Student: The target is Fucolectin-1 from Ostreidae, with this sequence: MEKVLCLMTEKDGVVAVDAWSCPQVSKEHEDEKSRKKPEPNIALKKPAKQSTTYSWAGESSPASLAVDGNNGTDFVVDKCSCTKGGDTNPWWLVDLQAVYHIDYVRIFNRGMDKWGADVANRLRDVTVTVGMTESDVSTPCGVFAGPGTLSQVVDIYCPNTLPMGRFVKISKTTDFLTLCEVEVFGYPDQ

The starting minibinder is: QQHHMSFKEMRAEFKKKRPLYKKLIKQGGFQAFIKALAQQDKEFGKLAQDFLEQHGMPKNMSDKNIDDFLDDFEKALEKLEKMEEKQQQQQ

This is the structural model for those sequences.
């Protein structure tokens, strides 16, 4: 284990990255773990909102289902958050209730329903942003082009600057934003 | 043809015609099923269409997949019927 990655933090903003960079360049991608001392999932049971809420037959798919700690991916059995059909600019938002430096966001994509339906590819062209206020969550974190696959666990990393914010937003430009669970990892501010 | 079925009526009709609906799905796909429901009541057809749009259509028309869908749809009608009865909490 080399501390090479840790030493250039101030100058490069990436502690991670050096010891004077050992010659094992590809090893630095694996050594990313030296930056990982995140808090446990900071989104768990936090207040969430979304642009629209799919409901059918008296069952609703509210934003809170994405942070309830159930990461099962069968929409019918495990319940996931979901926006409406026809909402072609959907978003989902969580209030972390404190300011964090955000490292990455994890999305649990929809799996196959018990009757064999497969709509996992709806997770595509996804953008994650971070912000200090609910009305302005526009600092870029990362993107996922997709298309998603069944029950895929997608980690979307923010830039190494670790954008600071209290709110995390997930959005895309096609309808049915479906999130079976969202986890957020980062470091407390102060 | 403007008759507005209650959810109780929708569930009763669904139970009565379930073998027909299964046959329609096997022969003409879920669109034939949706059309049959819509001919009885526009909102009945819309319920089925919205459910399938959210959940997607099964990749194959096996008896198990069709029966599982029909089971879940009937359960959803039962929930709607119960909600309707509570709201008709008698003025």

Tutor: All structures and binding effects discussed here are computed predictions, not experimental measurements.

Student: What does Q54F, in the binder's third helix, do?

Tutor: Gln54 has no contacts to describe, because the starting binder cannot be placed reliably on the target. Predicted binding stays about the same, and the placement remains uncertain with phenylalanine.

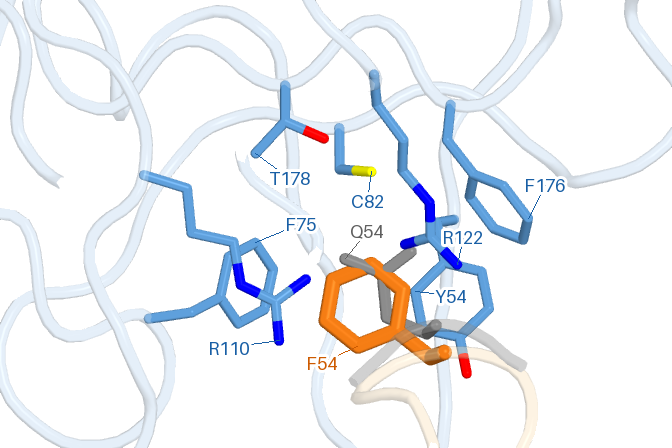
Q54F is shown near target Tyr54, Phe75 and Phe176, with the old side chain gray, the new one orange and target residues blue. These views use one predicted model apiece and draw its polar contacts as dashes; the discussion ignores those that don't recur across predictions.

Student: And Q54I?

Tutor: Again the prediction hardly moves. Isoleucine gives no dependable binding mode either.

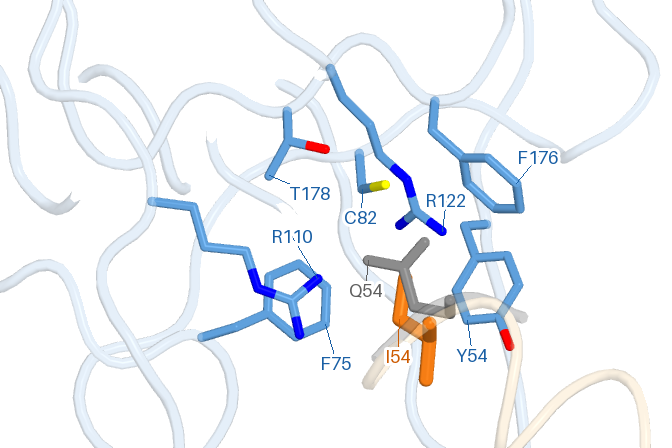
Q54I is shown with target Tyr54, Phe75 and Phe176.

Student: What about a charge there, Q54D?

Tutor: That is predicted to weaken binding. The structure is too uncertain to say why, and Gln54 stays.

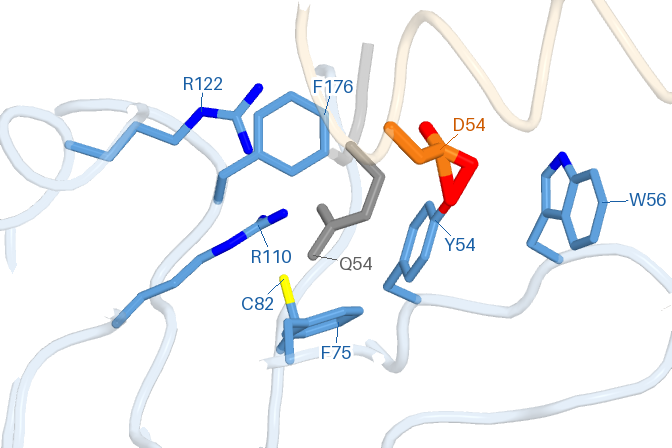
Q54D is shown with target Tyr54, Arg110 and Arg122.

Student: What happens next door, with H55M?

Tutor: His55 likewise has no trustworthy contacts. The modelled interface improves, and the binder now settles with Met55 against target Trp115. A flexible, nonpolar side chain probably suits that indole ring. H55M enters the parent sequence, on which further changes are made.

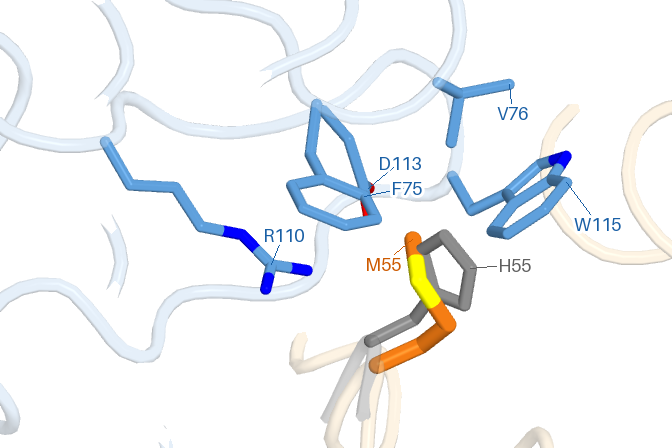
H55M is shown with target Phe75, Val76 and Trp115.

Student: How does D68G fare, in the fourth helix?

Tutor: The backbone of Asp68 hydrogen-bonds to target Trp115. With glycine, the modelled interface deteriorates sharply and the binder loses its defined placement. Glycine's flexibility may destabilize the helix that presents this backbone.

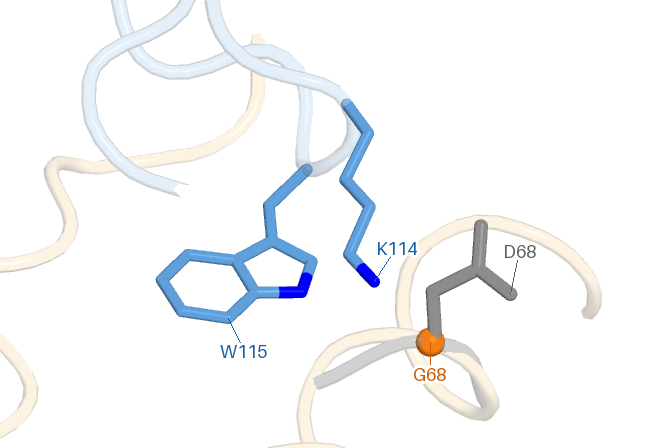
D68G is laid onto the parent's pose, beside target Lys114 and Trp115.

Student: And K79R, further along that helix?

Tutor: Lys79 rests against target Glu59 and forms a salt bridge with it. The change is predicted to strengthen binding and is kept. Arg79 preserves both contacts and adds a hydrogen bond to the backbone of target Ala57, plausibly because its guanidinium group can serve two partners. Binder Lys59 also gains a salt bridge to target Asp118.

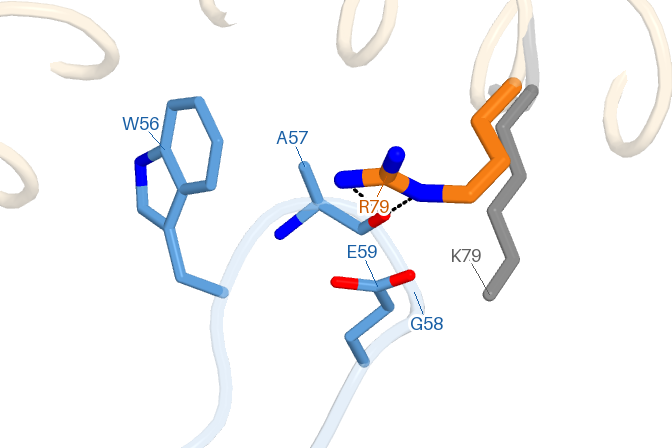
K79R is shown with target Ala57 and Glu59.

Student: What does K59H do in the binder's loop?

Tutor: Besides touching and pairing with target Asp118, Lys59 shares a backbone-to-backbone hydrogen bond with target Gly116. Predicted binding is essentially unchanged, so the parent sequence stands. His59 makes no lasting contact, but binder Pro58 meets target Ala117, which may compensate.

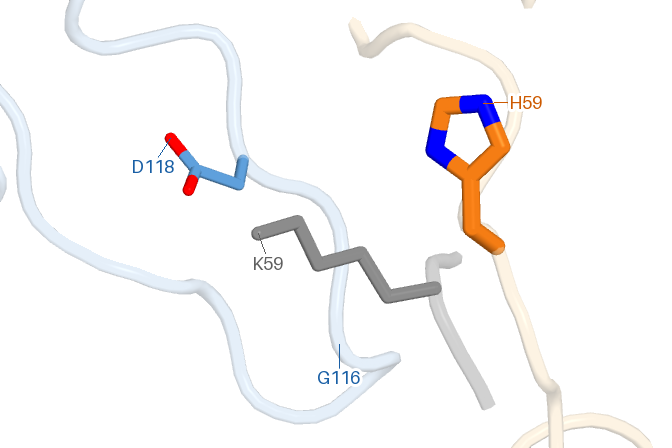
K59H is shown with target Gly116 and Asp118.

Student: What about an aromatic ring, with M55F?

Tutor: In the current parent, Met55 nestles against target Phe75, Val76 and Trp115, and its backbone hydrogen-bonds to target Arg110. The modelled interface deteriorates. Phe55 touches the same three residues but lacks the Arg110 bond, although the backbone of binder Asp50 gains one to target Tyr54. A rigid ring may fit this patch less comfortably.

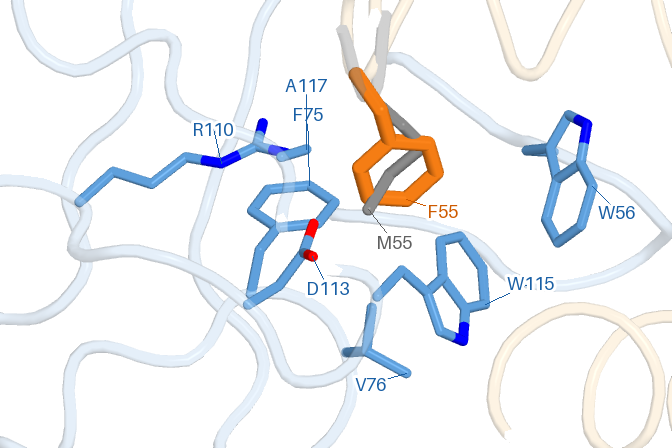
M55F is shown with target Phe75, Val76, Arg110 and Trp115.

Student: And M55D, at that same patch?

Tutor: It is predicted to weaken binding greatly, and no reliable binding mode remains. Burying a carboxylate among nonpolar groups is probably costly. Met55 stays.

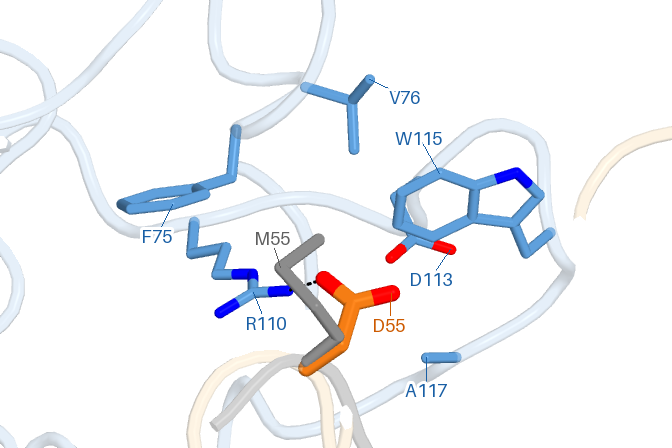
M55D is shown with target Phe75, Val76, Asp113 and Trp115.

Student: How does K59S compare with the parent sequence?

Tutor: It replaces the lysine that engages target Gly116 and Asp118, and the prediction is about level. Ser59 has no persistent partner, while binder Met55 reaches target Asp113 and binder Pro58 reaches target Ala117. Lys59 stays, though its contacts appear dispensable.

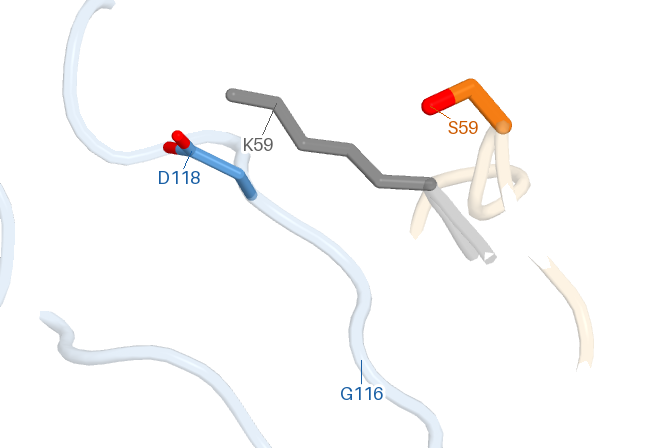
K59S is shown with target Gly116 and Asp118.

Student: What about D68E?

Tutor: Asp68 has its backbone bond to target Trp115. The modelled interface is neither better nor worse, so the change is set aside. Glu68 only grazes target Lys114 and Trp115. Binder Lys59 loses its salt bridge and binder Asn65 its bond to the Trp115 backbone, while binder Pro58 gains contact with target Ala117. This tolerance suggests that glycine's problem is more than the loss of aspartate.

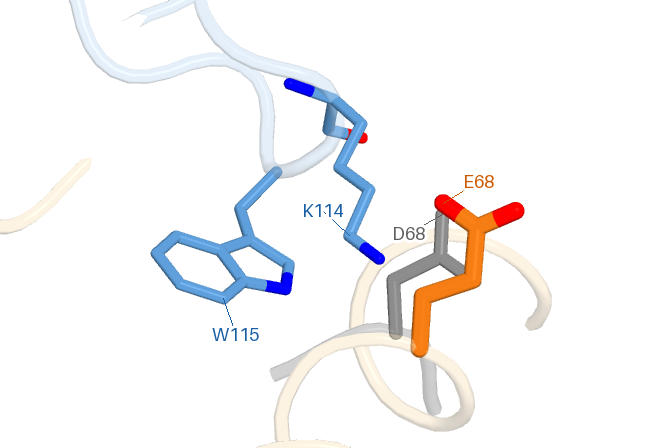
D68E is shown with target Lys114 and Trp115.

Student: What does F51L do in the third helix?

Tutor: Phe51 lies against target Trp56 and Trp115. The modelled interface improves greatly, and F51L joins the parent sequence. Leu51 touches both tryptophans, and binder Asn65 gains a hydrogen bond to the backbone of target Lys114. Meanwhile, binder Met55 loses target Phe75 and Arg110, and binder Pro58 loses Trp115. The smaller leucine may let the helices seat better, but the contacts alone do not explain so large a gain.

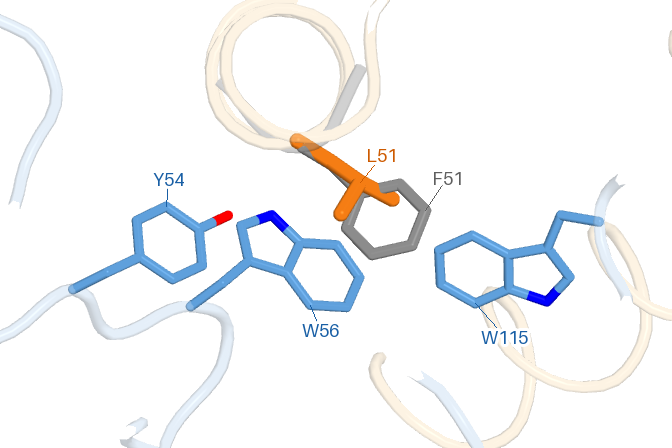
F51L is shown with target Trp56 and Trp115.

Student: How does Q54D behave in this background?

Tutor: Gln54 now sits against target Tyr54, Phe75 and Phe176, with its backbone bonded to target Arg122. This time predicted binding is little affected, and the parent sequence stands. Asp54 gives up Phe75 but hydrogen-bonds to Tyr54. Binder Met55 and Pro58 recover the contacts just lost, while binder Glu53 loses its backbone bond to Arg122. A change's effect can evidently depend on the surrounding sequence.

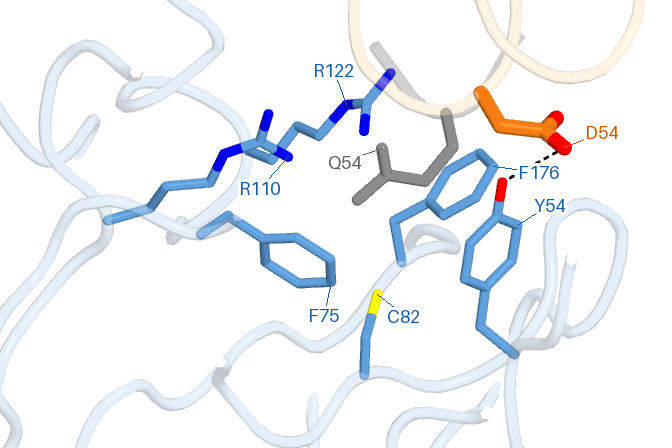
Q54D is shown with target Tyr54, Phe75, Arg122 and Phe176.

Student: And D72E, in the fourth helix?

Tutor: Asp72 forms a salt bridge with target Lys114, and both touches and hydrogen-bonds to target Trp115. The change is predicted to weaken binding severely. Glu72 keeps the salt bridge and reaches target Val76, but the Trp115 hydrogen bond disappears, as does binder Asn65's bond to Lys114. Binder Met55 and Pro58 regain contacts without rescuing the design. The extra methylene probably misplaces the carboxylate.

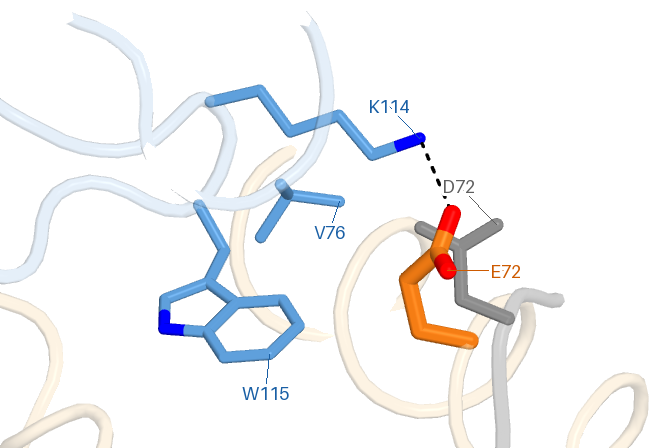
D72E is shown with target Val76, Lys114 and Trp115.

Student: What happens with N65F?

Tutor: Asn65 bonds to the backbone of target Lys114 and leans on target Trp115. The modelled interface holds about steady, and Asn65 stays. Phe65 retains only the Trp115 contact, while binder Leu51 loses its packing and binder Asp72 its hydrogen bond there. A new backbone bond from binder Asp50 to target Tyr54 may offset those losses.

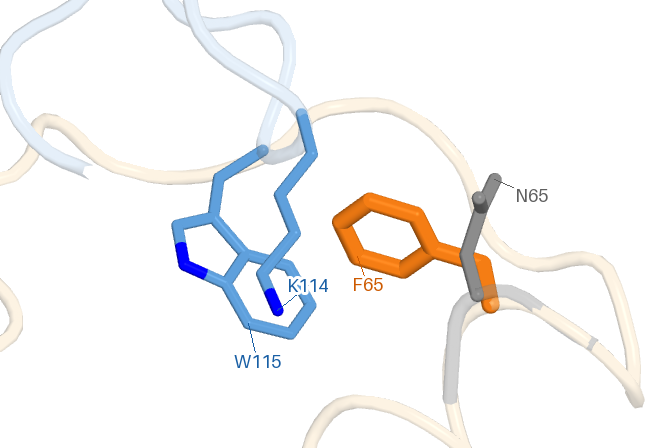
N65F is shown with target Lys114 and Trp115, the old binder laid onto the new pose.

Student: What about Q54V?

Tutor: Gln54 touches the target's aromatic Tyr54, Phe75 and Phe176. With valine, the modelled interface deteriorates. Val54 keeps the backbone bond to target Arg122 but loses Phe75, although binder Met55 regains target Phe75 and Arg110. Aspartate also loses Phe75 without penalty in this parent, so valine's inability to make a side-chain hydrogen bond may matter.

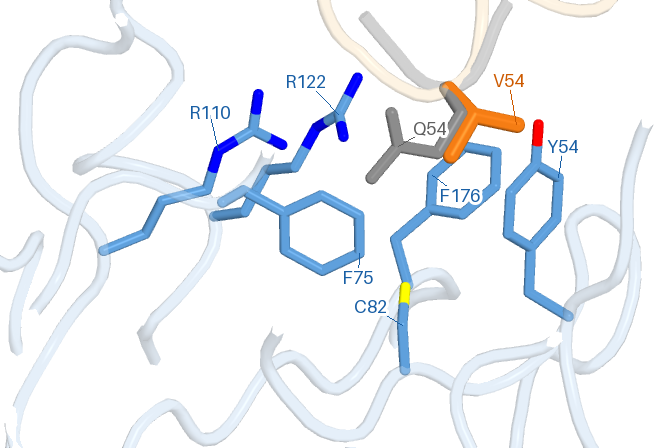
Q54V is shown with target Tyr54, Phe75, Arg122 and Phe176.

Student: And R18K, in the first helix?

Tutor: Arg18 makes no sustained contact with the target. The change is predicted to strengthen binding and is carried forward. Lys18 makes none either, though binder Asn65 now touches target Gly116. Any effect is presumably indirect, and the contacts do not reveal its cause.

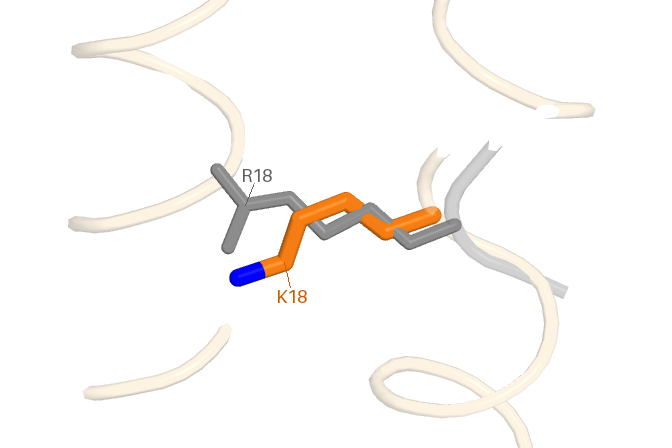
R18K is shown with no target residue close enough to draw.

Student: What does A76L do?

Tutor: Ala76, in the fourth helix, sits against target Trp56. Leucine is predicted to weaken binding. It additionally reaches target Ala57, but binder Arg79 loses its hydrogen bond to that residue, binder Asn65 leaves target Gly116, and contacts around binder Met55 and Pro58 rearrange. The added bulk may nudge the helix out of position.

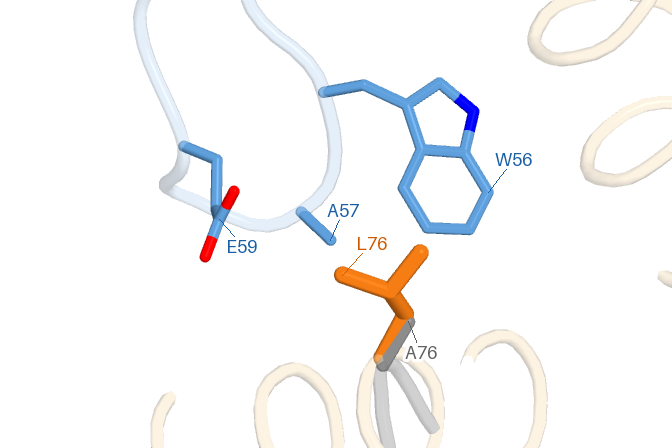
A76L is shown with target Trp56, Ala57 and Glu59.

Student: Which design comes out best overall?

Tutor: R18K/F51L/H55M/K79R, which has a confidently modelled interface and is predicted to bind far better than the start: QQHHMSFKEMRAEFKKKKPLYKKLIKQGGFQAFIKALAQQDKEFGKLAQDLLEQMGMPKNMSDKNIDDFLDDFEKALERLEKMEEKQQQQQ

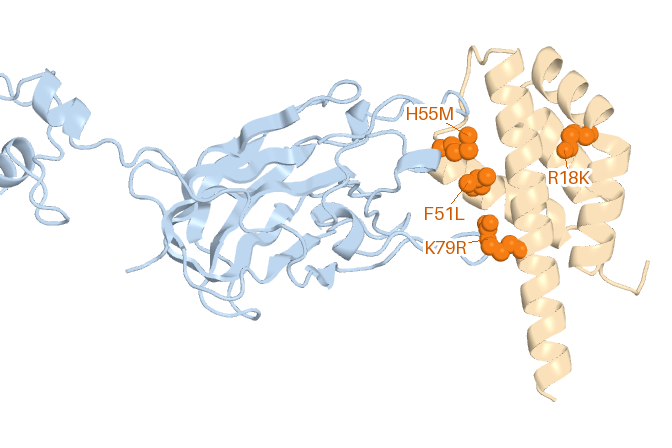
The whole complex is shown with the target pale blue, the binder pale orange and the R18K/F51L/H55M/K79R side chains as orange spheres.

Student: So what does this target want from a binder?

Tutor: The predictions favor nonpolar cover for two target tryptophans. Binder Leu47, Leu51, Phe73 and Ala76 surround Trp56, while binder Leu51, Met55 and Phe69 meet Trp115. Fit seems to count for more than bulk, with leucine preferred at 51, flexible methionine at 55 and small alanine at 76.

Around that core, they favor well-placed polar groups: the binder's short Asp72 for target Lys114 and Trp115, its Arg79 for target Glu59 and Ala57, and a polar residue at binder position 54 beside the target's aromatic rings. Lysine is favored at binder position 18 for unclear reasons, and positions 59 and 65 tolerate the replacements tried. The predictions argue against glycine at 68, aspartate or phenylalanine at 55, valine at 54, glutamate at 72 and leucine at 76.